Side-chain swaps in a nanobody against an FeS cluster biogenesis protein

The target is a bacterial FeS cluster biogenesis domain-containing protein.

Target sequence: MNTLTDEYITLTAPAQTKIVELIGQVEEDIQGVRVYATPGGCSGVGFGMTFTDQIDETDSVLECEGFKVVIDSGALAHLQGVEIDYVDRGDGTSVFKFNNVTPVKDESACGGCASASTCG

Starting nanobody, numbered sequentially along its chain: EVQLVESGGGTVQPGGSLRLSCEVSGTSGYILAKGWDRQAPGKQRELVATIYGKGRTEYADSVKGRFAISRDKDKNTVYLEMNNLKPEDTAVYYCDVEEIYELNGPRLRSWGQGTQVTVSS

The two are predicted to dock like this:
Amino acid sequence: MNTLTDEYITLTAPAQTKIVELIGQVEEDIQGVRVYATPGGCSGVGFGMTFTDQIDETDSVLECEGFKVVIDSGALAHLQGVEIDYVDRGDGTSVFKFNNVTPVKDESACGGCASASTCG
Amino acid sequence: EVQLVESGGGTVQPGGSLRLSCEVSGTSGYILAKGWDRQAPGKQRELVATIYGKGRTEYADSVKGRFAISRDKDKNTVYLEMNNLKPEDTAVYYCDVEEIYELNGPRLRSWGQGTQVTVSS
Repeated sequence: MNTLTDEYITLTAPAQTKIVELIGQVEEDIQGVRVYATPGGCSGVGFGMTFTDQIDETDSVLECEGFKVVIDSGALAHLQGVEIDYVDRGDGTSVFKFNNVTPVKDESACGGCASASTCG
Repeated sequence: EVQLVESGGGTVQPGGSLRLSCEVSGTSGYILAKGWDRQAPGKQRELVATIYGKGRTEYADSVKGRFAISRDKDKNTVYLEMNNLKPEDTAVYYCDVEEIYELNGPRLRSWGQGTQVTVSS
């Protein structure tokens, strides 16, 4: 288990508040959220968040007020400098958004998802 | 798949009491709320009582002070204690559960098949 600082990954105040709220709403005893990477997005990687109370030895952990953010090893490199925000989507719903995501492919993948030069 | 099994319904006289039980199984997400709805003949289904994941409760105005919702987390069971029953409480009572799977995902709500409560002489 690697301990991270807020210099590696940042959560905005709205994001922290909402995570605490959600943990406080679920019946199960949950101490944190897991961030994992998925294929996709403009940067070639997307992220998901789920509740967790499991921390593996290969995970990285950011300690927050009232919860932990657990990051699996496959997501860690993609999250350096990333900001997790909680924003209004404009249709009456709100979502967790990942800002400042580092591209995993060359510039063409970032500039126009459908025309990535290394696809193949 | 989610299964909700209600029990404890029946016929009682006005002023009587009943205790409903609902066992929840097969959930795939995290539980935000458990509760009870009811539907009287010729009426729309209405929310009766809700217990949120950490124990806060809410009640319809028509049942406040007479009904009490509770749960047993080890049995994944929710209860409705109904006291001082009135003829207008006659309805089919449905158990419900609300889940969340992923933090950005939709909330999912499921209902049981219901149990009849009849308040009459």

Every structure and binding outcome here comes from computation, with no experimental measurement behind it.

1. Q: Binder G53, in CDR2, shares a backbone hydrogen bond with target Q25. Would G to Y at position 53 be a gain or a loss for binding? A: A large predicted loss. The mutant has no reliable modelled placement on the target, so its contacts cannot be read. Perhaps this loop accommodates a side chain poorly. The starting design remains the reference, the best design so far.

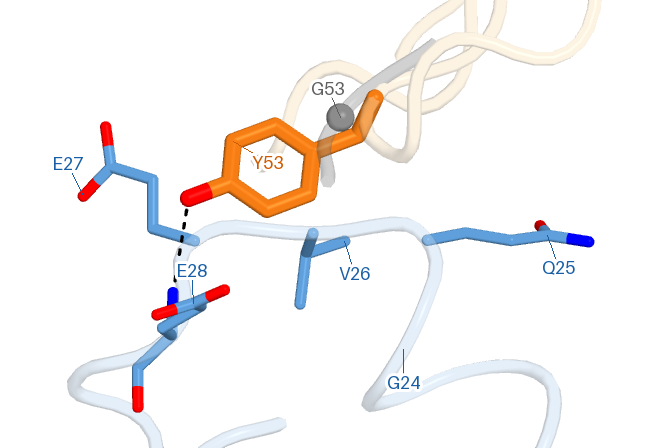
G to Y at position 53, with the old residue gray, the new one orange, and target G24, Q25, V26, E27 and E28 blue. In every panel, a dashed line is a polar contact in that particular model; a bond that most other predictions lack is treated as absent in the text.

2. Q: Binder I100, in CDR3, rests against target F51. Does I to R at position 100 make the association less stable? A: No, it is predicted to become more stable, and this mutant becomes the reference. The arginine only grazes target L22 and F51, and binder K73 loses its hydrogen bond to the target E27 backbone. These contacts do not explain the improvement.

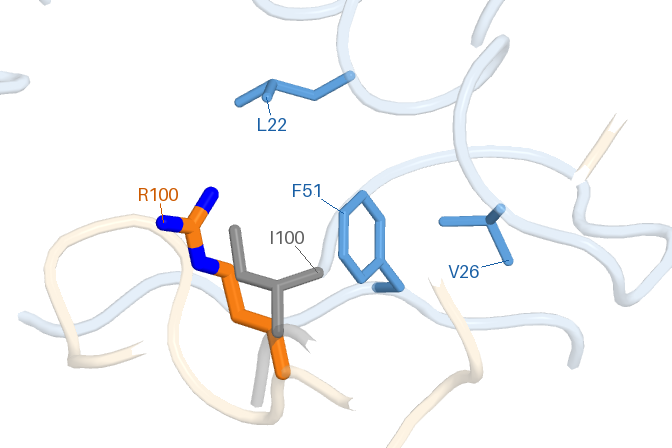
I to R at position 100, with target L22, V26 and F51.

3. Q: Binder Y101, in CDR3, lies against target T50. Does Y to T at position 101 weaken or strengthen the binder's grip? A: Neither, the predicted grip is essentially unchanged, and the reference stays. Threonine brushes target M49, T50 and F51, while binder E102 shifts its packing from target G48 and M49 to Y36. The aromatic ring appears dispensable.

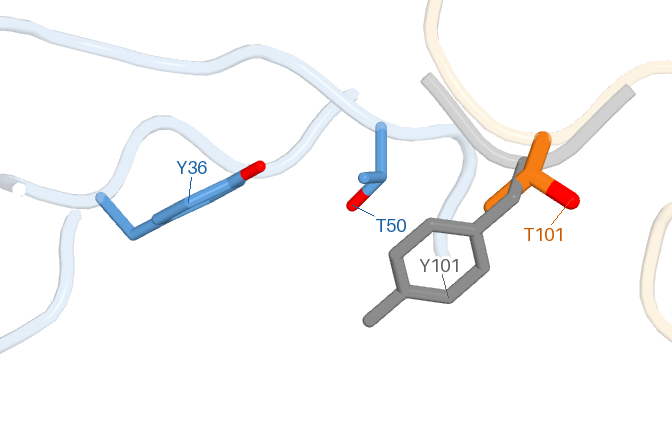
Y to T at position 101, with target Y36 and T50.

4. Q: Binder G53 has its backbone bond to target Q25. How does G to N at position 53 affect recognition of the target? A: Predicted recognition suffers, so the swap is dropped. Asparagine hydrogen bonds to the backbones of target G24 and V26 and contacts Q25, V26 and E27. However, binder K54 loses its hold on target G24 and V26, suggesting that the new contacts come at a neighbour's expense.

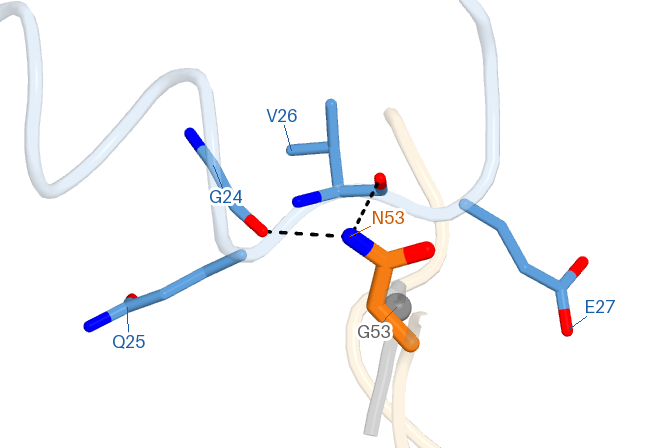
G to N at position 53, with target G24, Q25, V26 and E27.

5. Q: Binder I31, in CDR1, touches target E27 and hydrogen bonds through its backbone to E27 and E28. Would I to V at position 31 be a gain or a loss? A: Neither one, by prediction, and the reference keeps isoleucine. Valine preserves all these contacts, and binder Y30 gains a bond to the target F51 backbone. Trimming one carbon probably matters little because the main chain supplies the bonds.

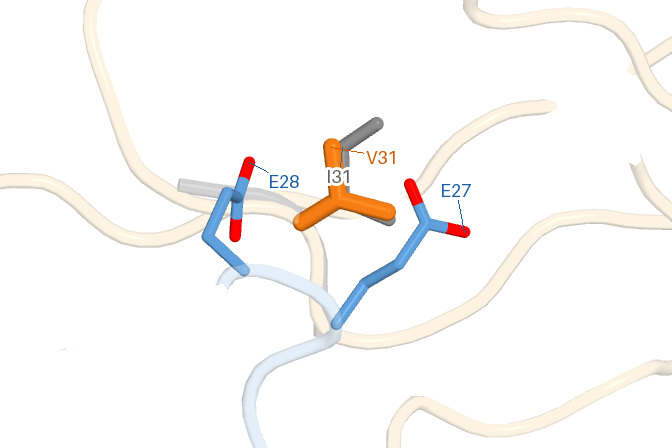
I to V at position 31, with target E27 and E28.

6. Q: Binder E102, in CDR3, hydrogen bonds to target Y36 and the M49 backbone, and sits against G48 and M49. Does E to G at position 102 make the association less stable? A: No, computed stability is about the same, and the swap is not kept. Glycine merely skims target F51, and binder L103 loses its backbone bond to target M49. Gains elsewhere may compensate, including a salt bridge from binder K73 to target D29.

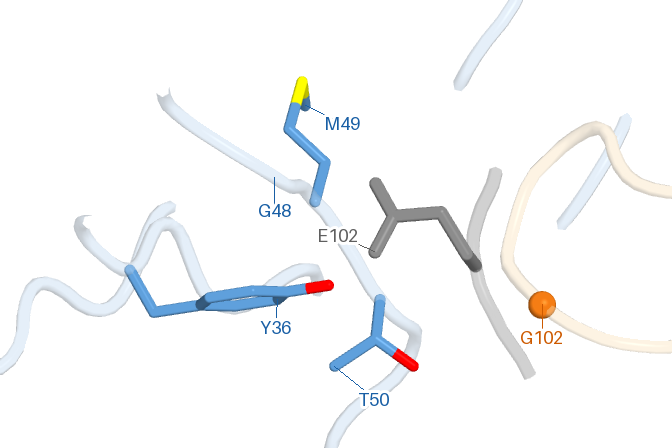
E to G at position 102, with target Y36, G48, M49 and T50.

7. Q: Binder N104, in CDR3, nestles against target V95 and F96 and hydrogen bonds to the F96 backbone. Does N to Y at position 104 weaken or strengthen the grip? A: It greatly weakens the predicted grip, so asparagine stays. Tyrosine bonds to the target F47 backbone instead and contacts M49 and F96, while binder E102 loses its bond to target M49. The ring probably cannot reproduce the fit of the short amide beside this strand.

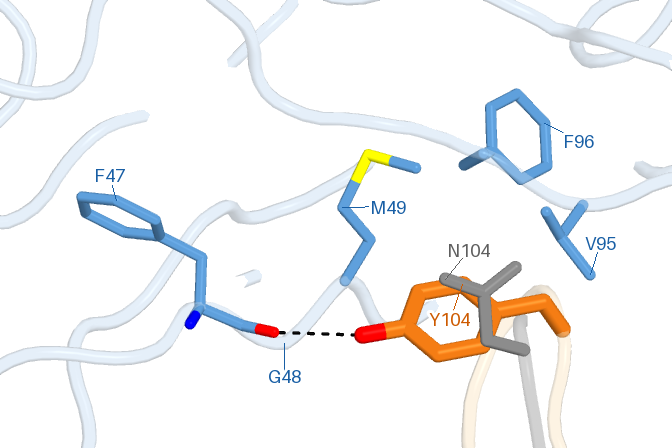
N to Y at position 104, with target F47, G48, M49, V95 and F96.

8. Q: Binder E102 bonds to target Y36 and the M49 backbone. What does E to M at position 102 do to recognition? A: Modelled recognition suffers, and the reference is unchanged. Methionine makes only glancing contact with target M49 and F51, and binder L103 comes away from target T50. Lost glutamate bonds cannot be the whole reason, since glycine lacks them too. A long nonpolar chain may also hinder the loop's adjustment.

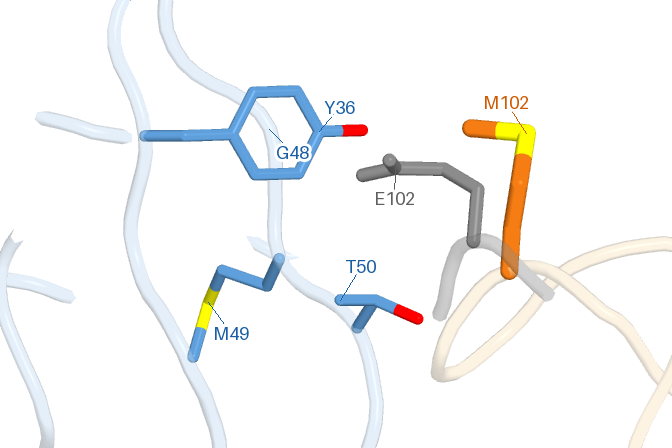
E to M at position 102, with target Y36, G48, M49 and T50.

9. Q: Binder G53 still bonds to the target Q25 backbone. With binder R100 now present, would G to Y at position 53 be a gain or a loss? A: A predicted loss, and glycine stays. Tyrosine lies across target G24, Q25 and V26, but binder K54 loses its contact with target G24 and its bond to V26. As with asparagine, the added side chain seems to displace the neighbouring lysine.

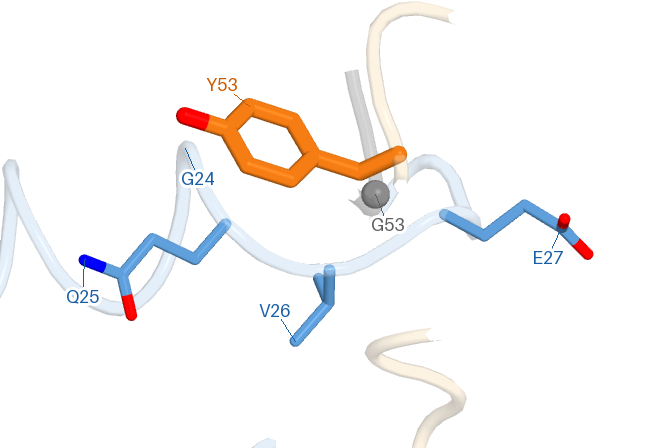
G to Y at position 53, with target G24, Q25, V26 and E27.

10. Q: Binder Y101 leans on target T50. Does Y to S at position 101 make the association less stable? A: No, predicted stability rises, and the swap joins R100 in the reference. Serine forms a backbone-to-backbone hydrogen bond with target F51. Binder Y30 reaches target D53 and binder L32 meets target V26, although binder G53 and K54 each lose a hydrogen bond. Serine may let the main chain settle closer than either tyrosine or branched threonine allows.

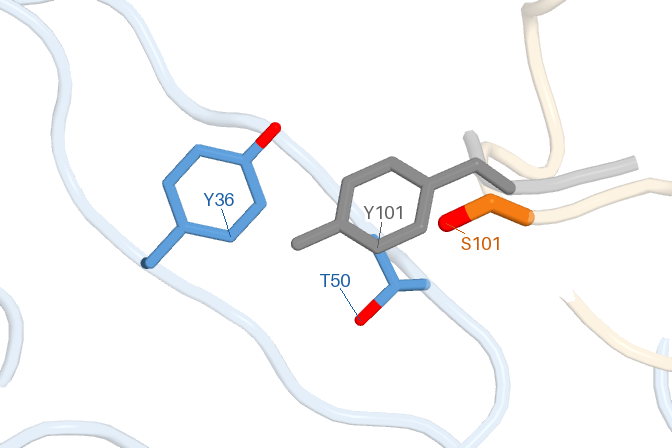
Y to S at position 101, with target Y36 and T50.

11. Q: Binder E102 now rests on target Y36 and T50, still bonding to Y36 and the M49 backbone. Does E to A at position 102 weaken or strengthen the grip? A: It sharply weakens the computed grip, so glutamate stays. Alanine has no lasting target contact, and binder Y30 lets go of target D53. Alanine may offer neither glutamate's bonds nor glycine's flexibility, though glycine was tested on a different reference.

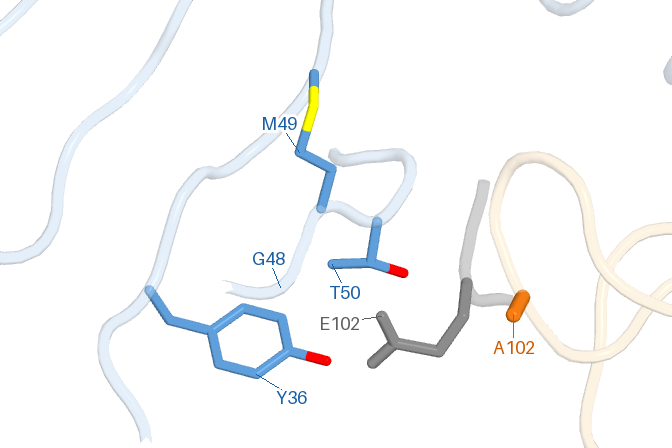
E to A at position 102, with target Y36, G48, M49 and T50.

12. Q: Binder I31 lies against target E27 and E28 and bonds to both through its backbone. How does I to D at position 31 affect recognition? A: Predicted recognition suffers badly, and the swap is discarded. The backbone bonds survive, but aspartate puts a negative charge beside both glutamates, and binder framework residue R71 loses its salt bridge to target E27. Charge repulsion is the likely cause, consistent with neutral valine being tolerated.

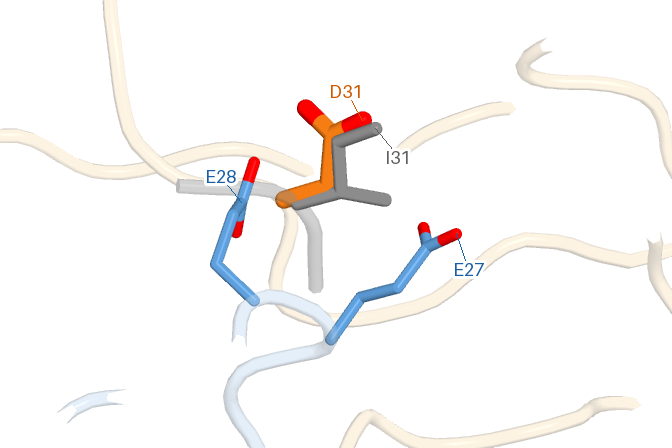
I to D at position 31, with target E27 and E28.

13. Q: Binder Y30, in CDR1, contacts target V26, E28, I30, F51 and D53, and hydrogen bonds to D53. Would Y to R at position 30 be a gain or a loss? A: A predicted gain, carried into the reference. Arginine still lies against target V26, E28, I30 and F51 and adds salt bridges to E28 and D53. Its long stem and positive tip seem to suit this greasy patch edged with acids, outweighing the lost backbone bonds from binder I31 to target E28 and from binder S101 to target F51.

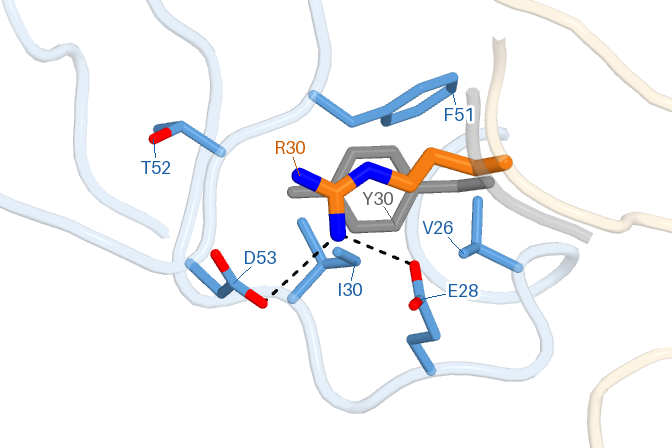
Y to R at position 30, with target V26, E28, I30, F51, T52 and D53.

14. Q: Binder R100 now sits against target F51. Does R to F at position 100 make the association less stable? A: Yes, it is predicted to be far less stable, so arginine stays. Phenylalanine contacts both target L22 and F51, while binder R107 loses its hydrogen bond to target Q25. The contacts hardly explain so large a drop. Since isoleucine also trails arginine, positive charge may help against this acidic target.

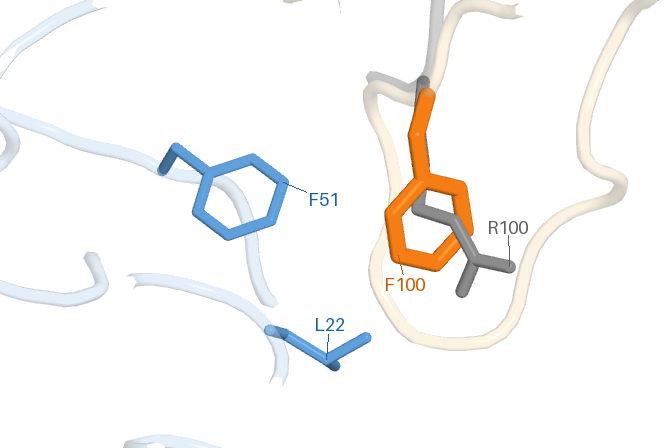
R to F at position 100, with target L22 and F51.

15. Q: Binder L108, in CDR3, makes no persistent contact with the target. Does L to V at position 108 weaken or strengthen the grip? A: Neither, the modelled grip is essentially unchanged, and leucine is retained. Valine has no regular target contact either, which probably explains why the swap matters so little.

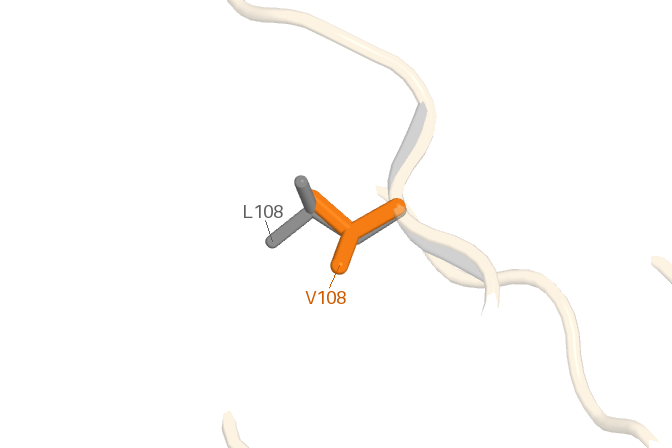
L to V at position 108, with no target residue near enough to draw.

The best design overall is mutant 13, which combines Y to R at position 30, I to R at position 100 and Y to S at position 101. It is predicted to bind far better than the starting nanobody, and its interface is modelled with confidence.

Final sequence: EVQLVESGGGTVQPGGSLRLSCEVSGTSGRILAKGWDRQAPGKQRELVATIYGKGRTEYADSVKGRFAISRDKDKNTVYLEMNNLKPEDTAVYYCDVEERSELNGPRLRSWGQGTQVTVSS

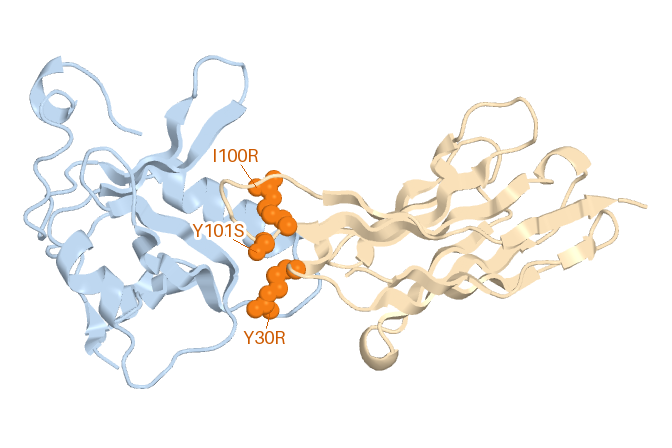
The whole final complex, with the target pale blue, the binder pale orange and the side chains that differ from the start as orange spheres.

The predictions favor a binder that meets the target's acidic loops with positive charge. Binder R30 pairs with target E28 and D53 while covering V26, I30 and F51. Binder K34 and R71 form salt bridges with target E27, and binder K54 bonds to the nearby target backbone. Binder position 31 suits a neutral, nonpolar residue such as isoleucine or valine.

In the binder's CDR3, the predictions favor arginine at 100, small serine at 101, and the hydrogen bonding of glutamate at 102 and asparagine at 104. Binder L103, never swapped, appears to be the hydrophobic anchor, lying among target L22, V33, M49, T50, F51 and F96.

The binder changes they advise against are negative charge at 31, tyrosine or asparagine in place of glycine at 53, phenylalanine at 100, alanine or methionine at 102, and tyrosine at 104. Extra contacts at one residue can accompany weaker predicted binding, so each swap is best judged together with what its neighbours gain or lose.